Student: The target is the plasmid stabilization system protein ParE from Mucilaginibacter: MIYEVIFRLKAEKDLEDIQDYYNKTLPILTDKFFLEFFGTMKFVEREPQLFQIRYQSIRIAPLYQFPYGIHYKEAKNKIIVYRVLHTKRYFK

The starting nanobody, numbered sequentially, is: EVQLVESGGGLVQAGGSLRLSCAASGFTFPPILMYWYRQAPGKEREWVAAIALYGTTVYADSVKGRFTISRDNSKNTVYLQMNSLKPEDTAVYYCNVFALVKGSGYREYWGQGTQVTVSS

In silico complex, binder last:
């Protein structure tokens, strides 16, 4: 089953902030971040329960090349992305 | 209004080349990622290639070394140069973008597709 992906407003803001950060640092990193981010999202869409629940029914799918995780919940036929946070901010 | 318009498809003999284009309009900013997908009759749509905003590319194993994706950010256009074409490349090729639309969030957009037919 293919899930519909929904981004909460905070997750969209997280992504905008990450884009702004890497654009100012080195734009090629923005490319690499989003390539891995959407690749990881496609993996979550196929196997939404692979990552364990970490808090409040939220699962975290970590990126490998970047110190970020995708904080999401599975609900019916939807994947709801709540946050995209740096690893030092996961539980704040 | 967001629109994706593919062009450049057609009939070509095996070993030949085609160049596909996808013109994206209605965006305020260039999409961060632009993709090519393809769908052969009776098969599921499959990913072919991706290009990111600053030129980073990724390819499906089945097309590496034969296909080249590129983009022109000034025209919001993505290209797919297809060389050494094989009959198994026969499919409808789709342009796909995933872009943030102000007030609506991230949205996925698809073109109508362009037919590529590779004869033996």
């Amino acid at each position: 089953m293919i899930y519909e992906v929904i981004f909460r407003l905070k997750a969209e803001k997280d992504l905008e902030d990450i884009q702004d950060y890497y654009n100012k640092t080195l734009p090629i990193l923005t490319d690499k971040f989003f390539l891995e981010f959407f690749g990881t999202m496609k993996f979550v869409e196929r196997e939404p329960q692979l990552f364990q629940i970490r808090y409040q029914s939220i699962r975290i799918a970590p990126l490998y090349q970047f110190p970020y995780g995708i904080h999401y919940k599975e609900a019916k036929n939807k994947i709801i992305v709540y946050r995209v946070l740096h690893t030092k901010r996961y539980f704040k | 209004e967001v629109q994706l318009v593919e062009s450049g498809g057609g009939l070509v003999q095996a070993g030949g080349s085609l160049r596909l284009s996808c013109a994206a309009s209605g965006f305020t900013f260039p999409p961060i990622l632009m993709y090519w997908y393809r769908q052969a009759p009776g098969k599921e749509r499959e990913w072919v290639a991706a290009i990111a905003l600053y030129g980073t590319t990724v390819y499906a194993d089945s097309v590496k070394g034969r296909f080249t994706i590129s983009r022109d950010n000034s025209k919001n256009t993505v290209y797919l140069q297809m060389n050494s074409l094989k009959p198994e490349d026969t499919a409808v090729y789709y342009c796909n973008v995933f872009a943030l639309v102000k007030g609506s969030g991230y949205r996925e957009y698809w073109g109508q597709g362009t037919q590529v037919t590779v004869s033996s």

Tutor: Every structure and binding outcome here is predicted, not measured.

Student: Nanobody A52 rests on ParE's D31, and L53 makes a backbone hydrogen bond to it. What do A52Y and L53A do to binding?

Tutor: Predicted binding becomes far weaker, with no reliable pose. Tyrosine may be too bulky at 52. The starting design remains the reference.

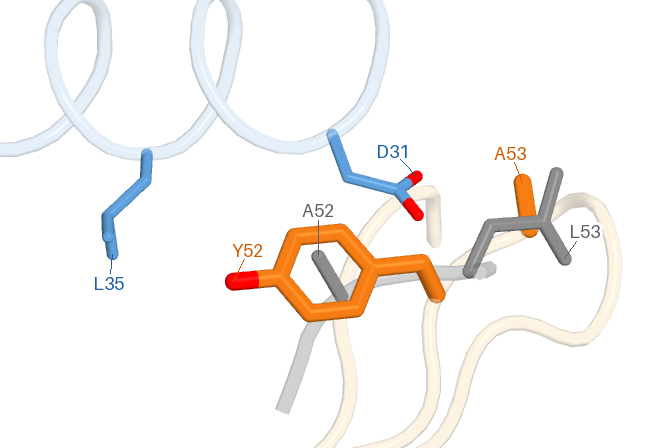
A52Y and L53A near ParE's D31 and L35, with old side chains gray, new ones orange and target residues blue. Each close-up shows one of several predicted models, with close polar atoms joined by dashes; the text counts only contacts that most of the models share.

Student: I32 touches ParE's F34, and F98 its F38. If I introduce I32H and F98E, does binding go down?

Tutor: No, it holds about steady in the prediction, so the reference stays. H32 keeps its contact and hydrogen-bonds to ParE's Q19, while E98 trades packing for a salt bridge with ParE's K42. Gains and losses may cancel.

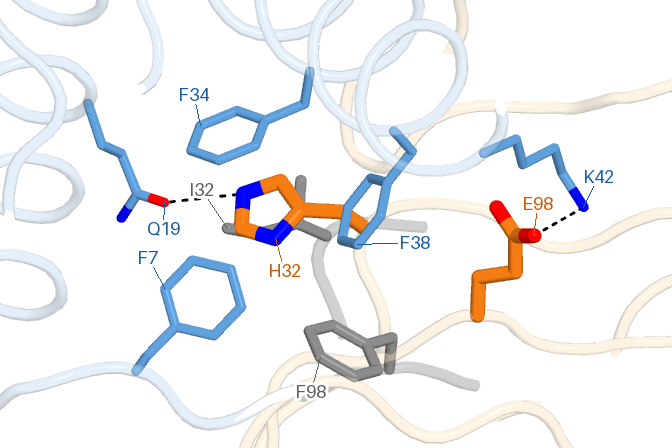
I32H and F98E beside ParE's Q19, F34, F38 and K42.

Student: L33 meets ParE's L35 and F38, and Y106 its F7, L15 and F38. What affinity change is expected for L33Y with Y106F?

Tutor: A large decrease. The mutant cannot be placed confidently, so contacts cannot say which mutation is responsible.

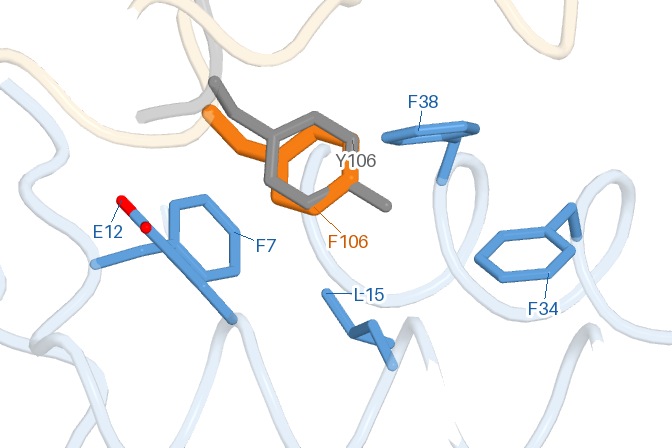
Y106F near ParE's F7, L15 and F38.

Student: Y54 lies against ParE's N23, P27, T30 and D31, and F98 against its F38. Does Y54S with F98L retain, exceed or fall short of the reference's binding?

Tutor: It is predicted to fall short. L98 still touches the same ring, but S54 keeps only hydrogen bonds to ParE's D31. Losing tyrosine's broad packing and its hydrogen bond to N23 probably hurts.

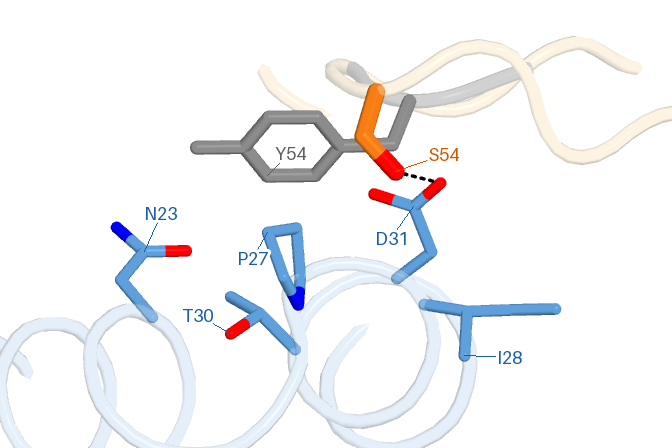
Y54S beside ParE's N23, P27, T30 and D31.

Student: F98 and Y106 both touch ParE's F38. Which way does binding move with F98I and Y106F?

Tutor: Sharply upward in the prediction, making this the reference. I98 keeps that contact, while F106 nestles against ParE's L15, F34 and F38 and makes a backbone hydrogen bond to its E12. Together they may fit this hydrophobic patch better. Y106F is thus acceptable here, which casts suspicion on L33Y earlier.

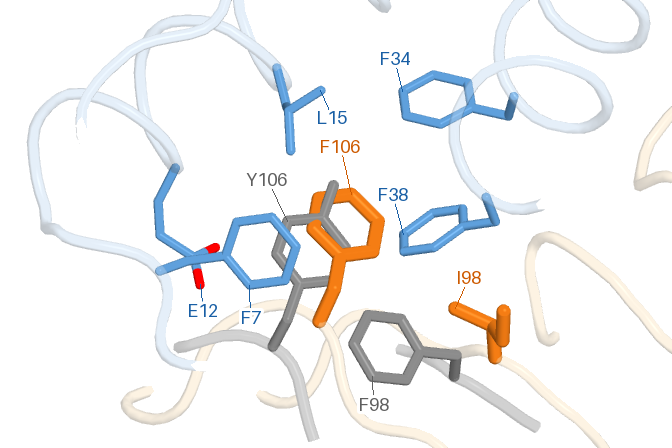
F98I and Y106F with ParE's E12, L15, F34 and F38.

Student: Now A52 touches ParE's D31 and L35, G55 bonds through backbone to that D31, and E108 pairs with ParE's K42. What follows from A52Y, G55R and E108W?

Tutor: Modelled binding becomes much weaker, without a dependable pose. Crowding in the nanobody's CDR2 loop and removal of the salt bridge could both contribute.

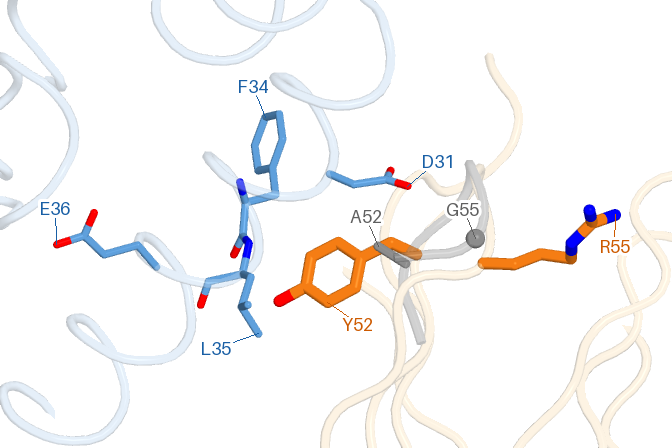
A52Y and G55R near ParE's D31 and L35.

Student: I32 contacts ParE's F34, L53 bonds to its D31, and L100 grazes its E16. Do I32T, L53Y and L100N lower binding?

Tutor: No, predicted binding is about level, and the reference stands. Each replacement does much what its predecessor does, suggesting some tolerance at these positions.

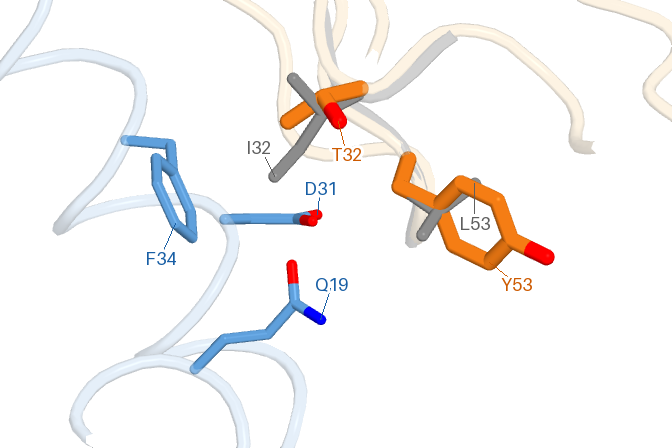
I32T and L53Y near ParE's Q19, D31 and F34.

Student: A52 sits on ParE's D31 and L35, while L100 and S104 only brush its E16 and E12, respectively. What is expected of affinity with A52G, L100R and S104V?

Tutor: An increase, and all three enter the reference. R100 forms salt bridges with ParE's E16 and D20 and hydrogen-bonds to its Q19, while nanobody R107 gains a salt bridge with ParE's E12. G52 and V104 make little contact. Matching this acidic patch is the likeliest benefit, though no mutant isolates it.

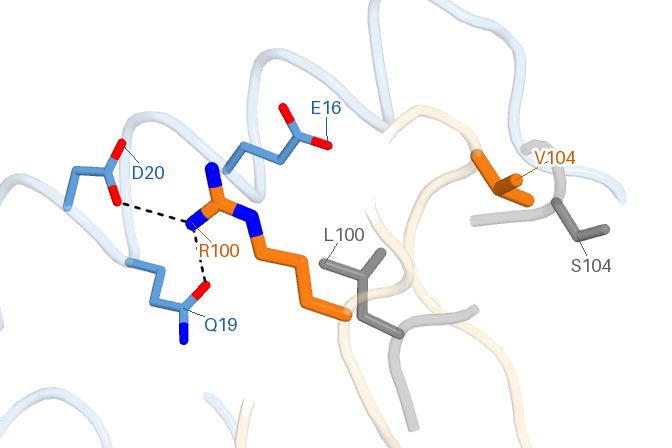
L100R and S104V with ParE's E16, Q19 and D20.

Student: G52 skims ParE's D31, and G105 its E12 and E16. Does G52H with G105R match, beat or trail the reference?

Tutor: It trails far behind in predicted binding, and no convincing pose emerges. Either glycine may provide clearance or flexibility that a large residue removes.

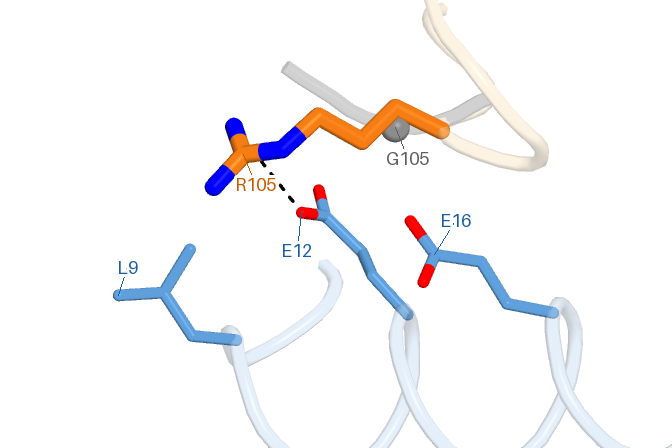
G105R near ParE's L9, E12 and E16.

Student: I32 touches ParE's F34, while T56 hydrogen-bonds to its D31 and leans on its L35. Where does binding go with I32Q and T56K?

Tutor: Downward, as modelled. Q32 adds a hydrogen bond to ParE's Q19, but nanobody R100 loses its links to that residue and to ParE's D20. K56 gives up threonine's side-chain hydrogen bond and approaches ParE's K32, probably causing repulsion.

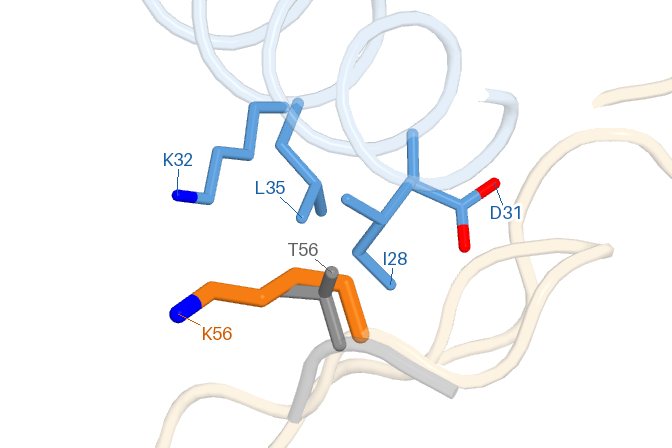
T56K beside ParE's I28, D31, K32 and L35.

Student: T56 bonds to ParE's D31 through both backbone and side chain, and R107 pairs with its E12. What consequence do T56P and R107H have?

Tutor: Computed binding becomes far weaker. P56 still packs, but both hydrogen bonds vanish, as expected without an amide hydrogen or hydroxyl. H107 makes no lasting contact, and nanobody Y54 leaves ParE's N23. Both loops seem to lose anchors.

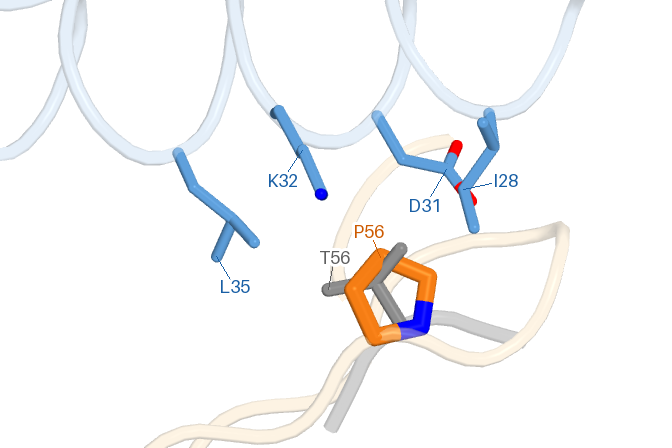
T56P near ParE's I28, D31, K32 and L35.

Student: F106 lies against ParE's L15, E16, Q19 and F34, next to the nanobody's R107 salt bridge. If I introduce F106V and R107Y, does binding fall?

Tutor: Yes, it is predicted to drop steeply. V106 touches ParE's F7 and F38 instead, Y107 finds no stable partner, and R100 loses ParE's D20. Reduced packing and charge pairing probably combine.

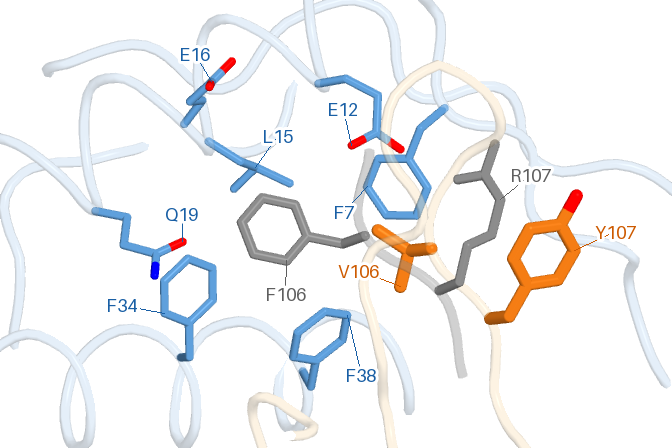
F106V and R107Y with ParE's F7, E12, L15, F34 and F38.

Student: I32 touches ParE's F34, L33 its F34, L35 and F38, and L53 bonds to its D31. What affinity change is expected from I32M, L33K and L53P?

Tutor: A large decrease, with no trustworthy pose. Lysine may bury a charge among hydrophobic residues, and proline may disturb the backbone bonding.

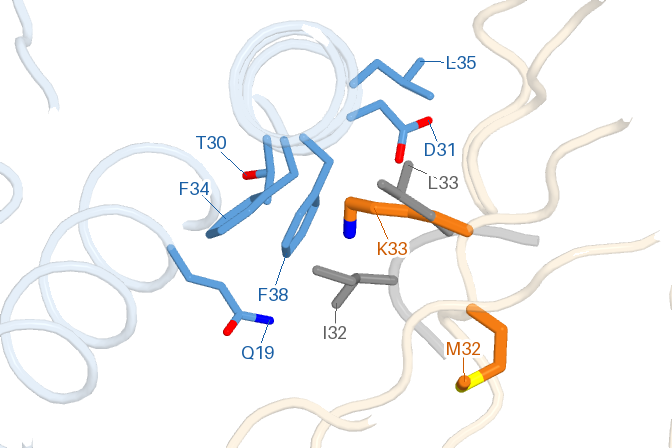
L33K and I32M near ParE's F34, L35 and F38.

Student: Back to the glycines lightly touching ParE's D31, E12 and E16: how does G52D with G105N compare with the reference?

Tutor: Its predicted binding falls far short, and its placement is uncertain. An aspartate at 52 could both crowd and repel ParE's D31.

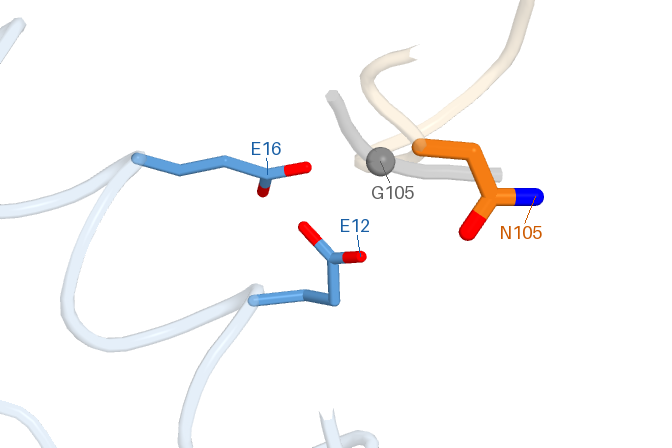
G105N near ParE's E12 and E16, with the mutant laid onto the reference pose.

Student: I98 contacts ParE's F38, F106 its L15, E16, Q19 and F34, and R107 its E12. Which direction does binding take with I98L, F106M and R107K?

Tutor: Steeply downward in the prediction. L98 keeps its contact, but M106 packs less widely, K107 loses the salt bridge, and R100 loses ParE's D20. Nanobody E108 also nears ParE's like-charged E45. Shape appears to matter even when chemistry is conserved.

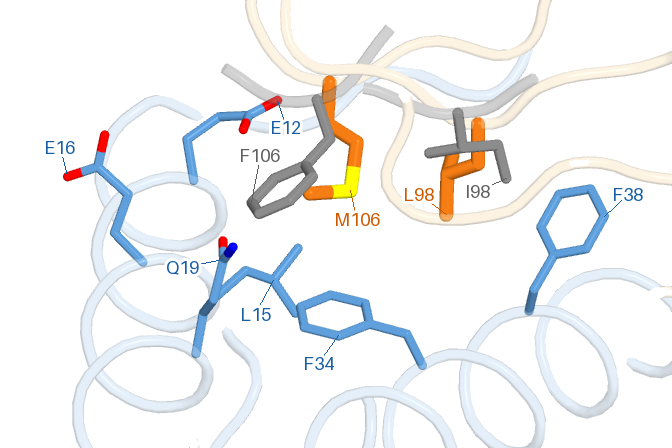
F106M and I98L beside ParE's L15, F34 and F38.

Student: G52 and T56 sit by ParE's D31, and V58 just reaches its L35. What effect do G52K, T56N and V58Y have?

Tutor: Binding is predicted to become much weaker, with no settled pose. Enlarging all three may overcrowd CDR2, and position 52 is again a suspect.

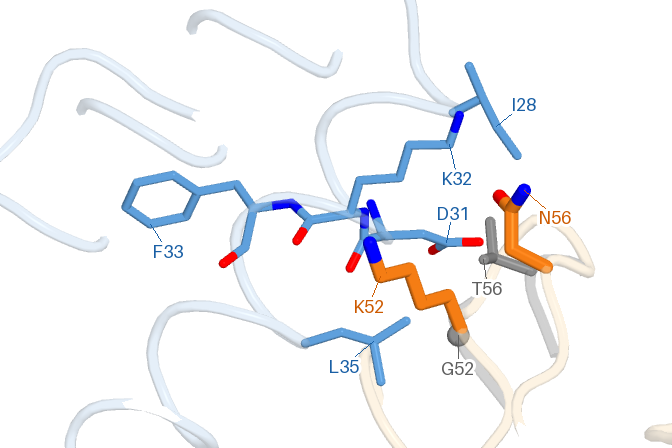
T56N and G52K near ParE's D31, K32 and L35, overlaid on the reference pose.

Student: L33 meets ParE's F34, L35 and F38, Y54 its surface from N23 to D31, and G105 grazes its E12 and E16. Does binding drop with L33Y, Y54T and G105N?

Tutor: Yes, greatly, in the model. Y33 keeps its partners and N105 hydrogen-bonds to ParE's E12, but T54 reaches only D31 on the target. The pose shifts, and nanobody G55 and T56 lose their backbone bonds to that aspartate, which may explain much of the drop.

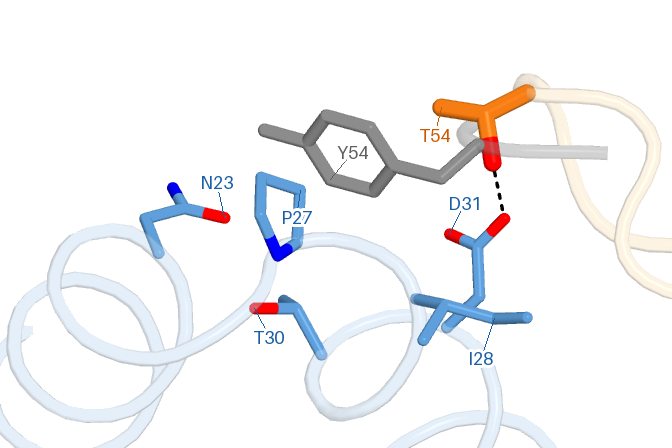
Y54T beside ParE's N23, P27, T30 and D31.

Student: G52 hardly touches ParE's D31, while L53 bonds to it. Does G52P with L53Y retain, exceed or fall short of the reference's binding?

Tutor: It falls far short, by prediction. P52 presses on ParE's D31 and L35, Y53 loses the backbone bond, and nanobody Y54 and T56 lose some packing. Since an earlier mutant tolerates L53Y, proline distorting the loop is the likelier cause.

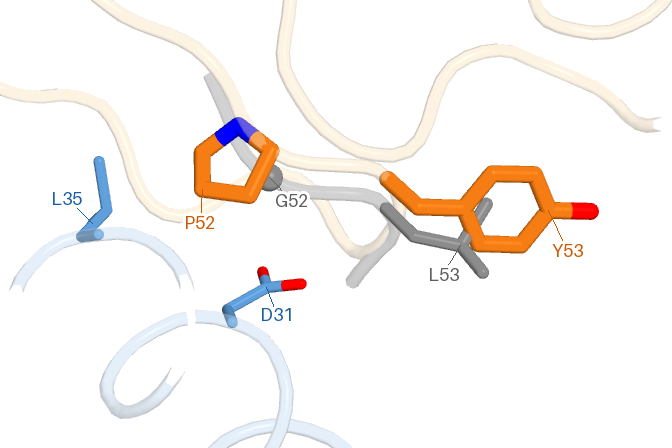
G52P and L53Y beside ParE's D31 and L35.

Student: Which design is best overall?

Tutor: The one carrying A52G, F98I, L100R, S104V and Y106F, which has a confident interface and far better predicted binding than the start: EVQLVESGGGLVQAGGSLRLSCAASGFTFPPILMYWYRQAPGKEREWVAAIGLYGTTVYADSVKGRFTISRDNSKNTVYLQMNSLKPEDTAVYYCNVIARVKGVGFREYWGQGTQVTVSS

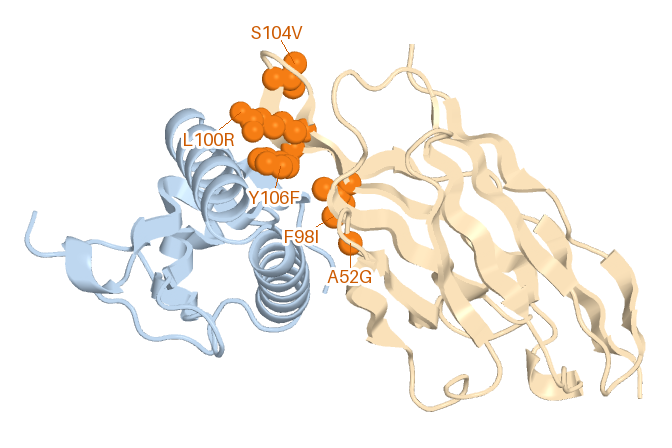
The final complex, with ParE pale blue, the nanobody pale orange and side chains differing from the start as orange spheres.

Student: So what does this target want from a binder?

Tutor: The predictions favor hydrophobic side chains against ParE's helical patch of L15, F34, L35 and F38, supplied by nanobody L33, I98 and F106, with position 32 more forgiving. They favor arginines at nanobody 100 and 107 facing ParE's E16, D20 and E12, and glutamate at 108 facing its K42. ParE's D31 is best held by backbone bonds from nanobody residues 53 to 56, supported by tyrosine at 54 and threonine at 56.

On the nanobody, they disfavor anything larger than alanine at 52, lysine or proline at 56, bulk or charge at 33, replacing G105, and losing the rings at 54 or 106. Every mutant combines mutations, so each single-position preference remains an inference.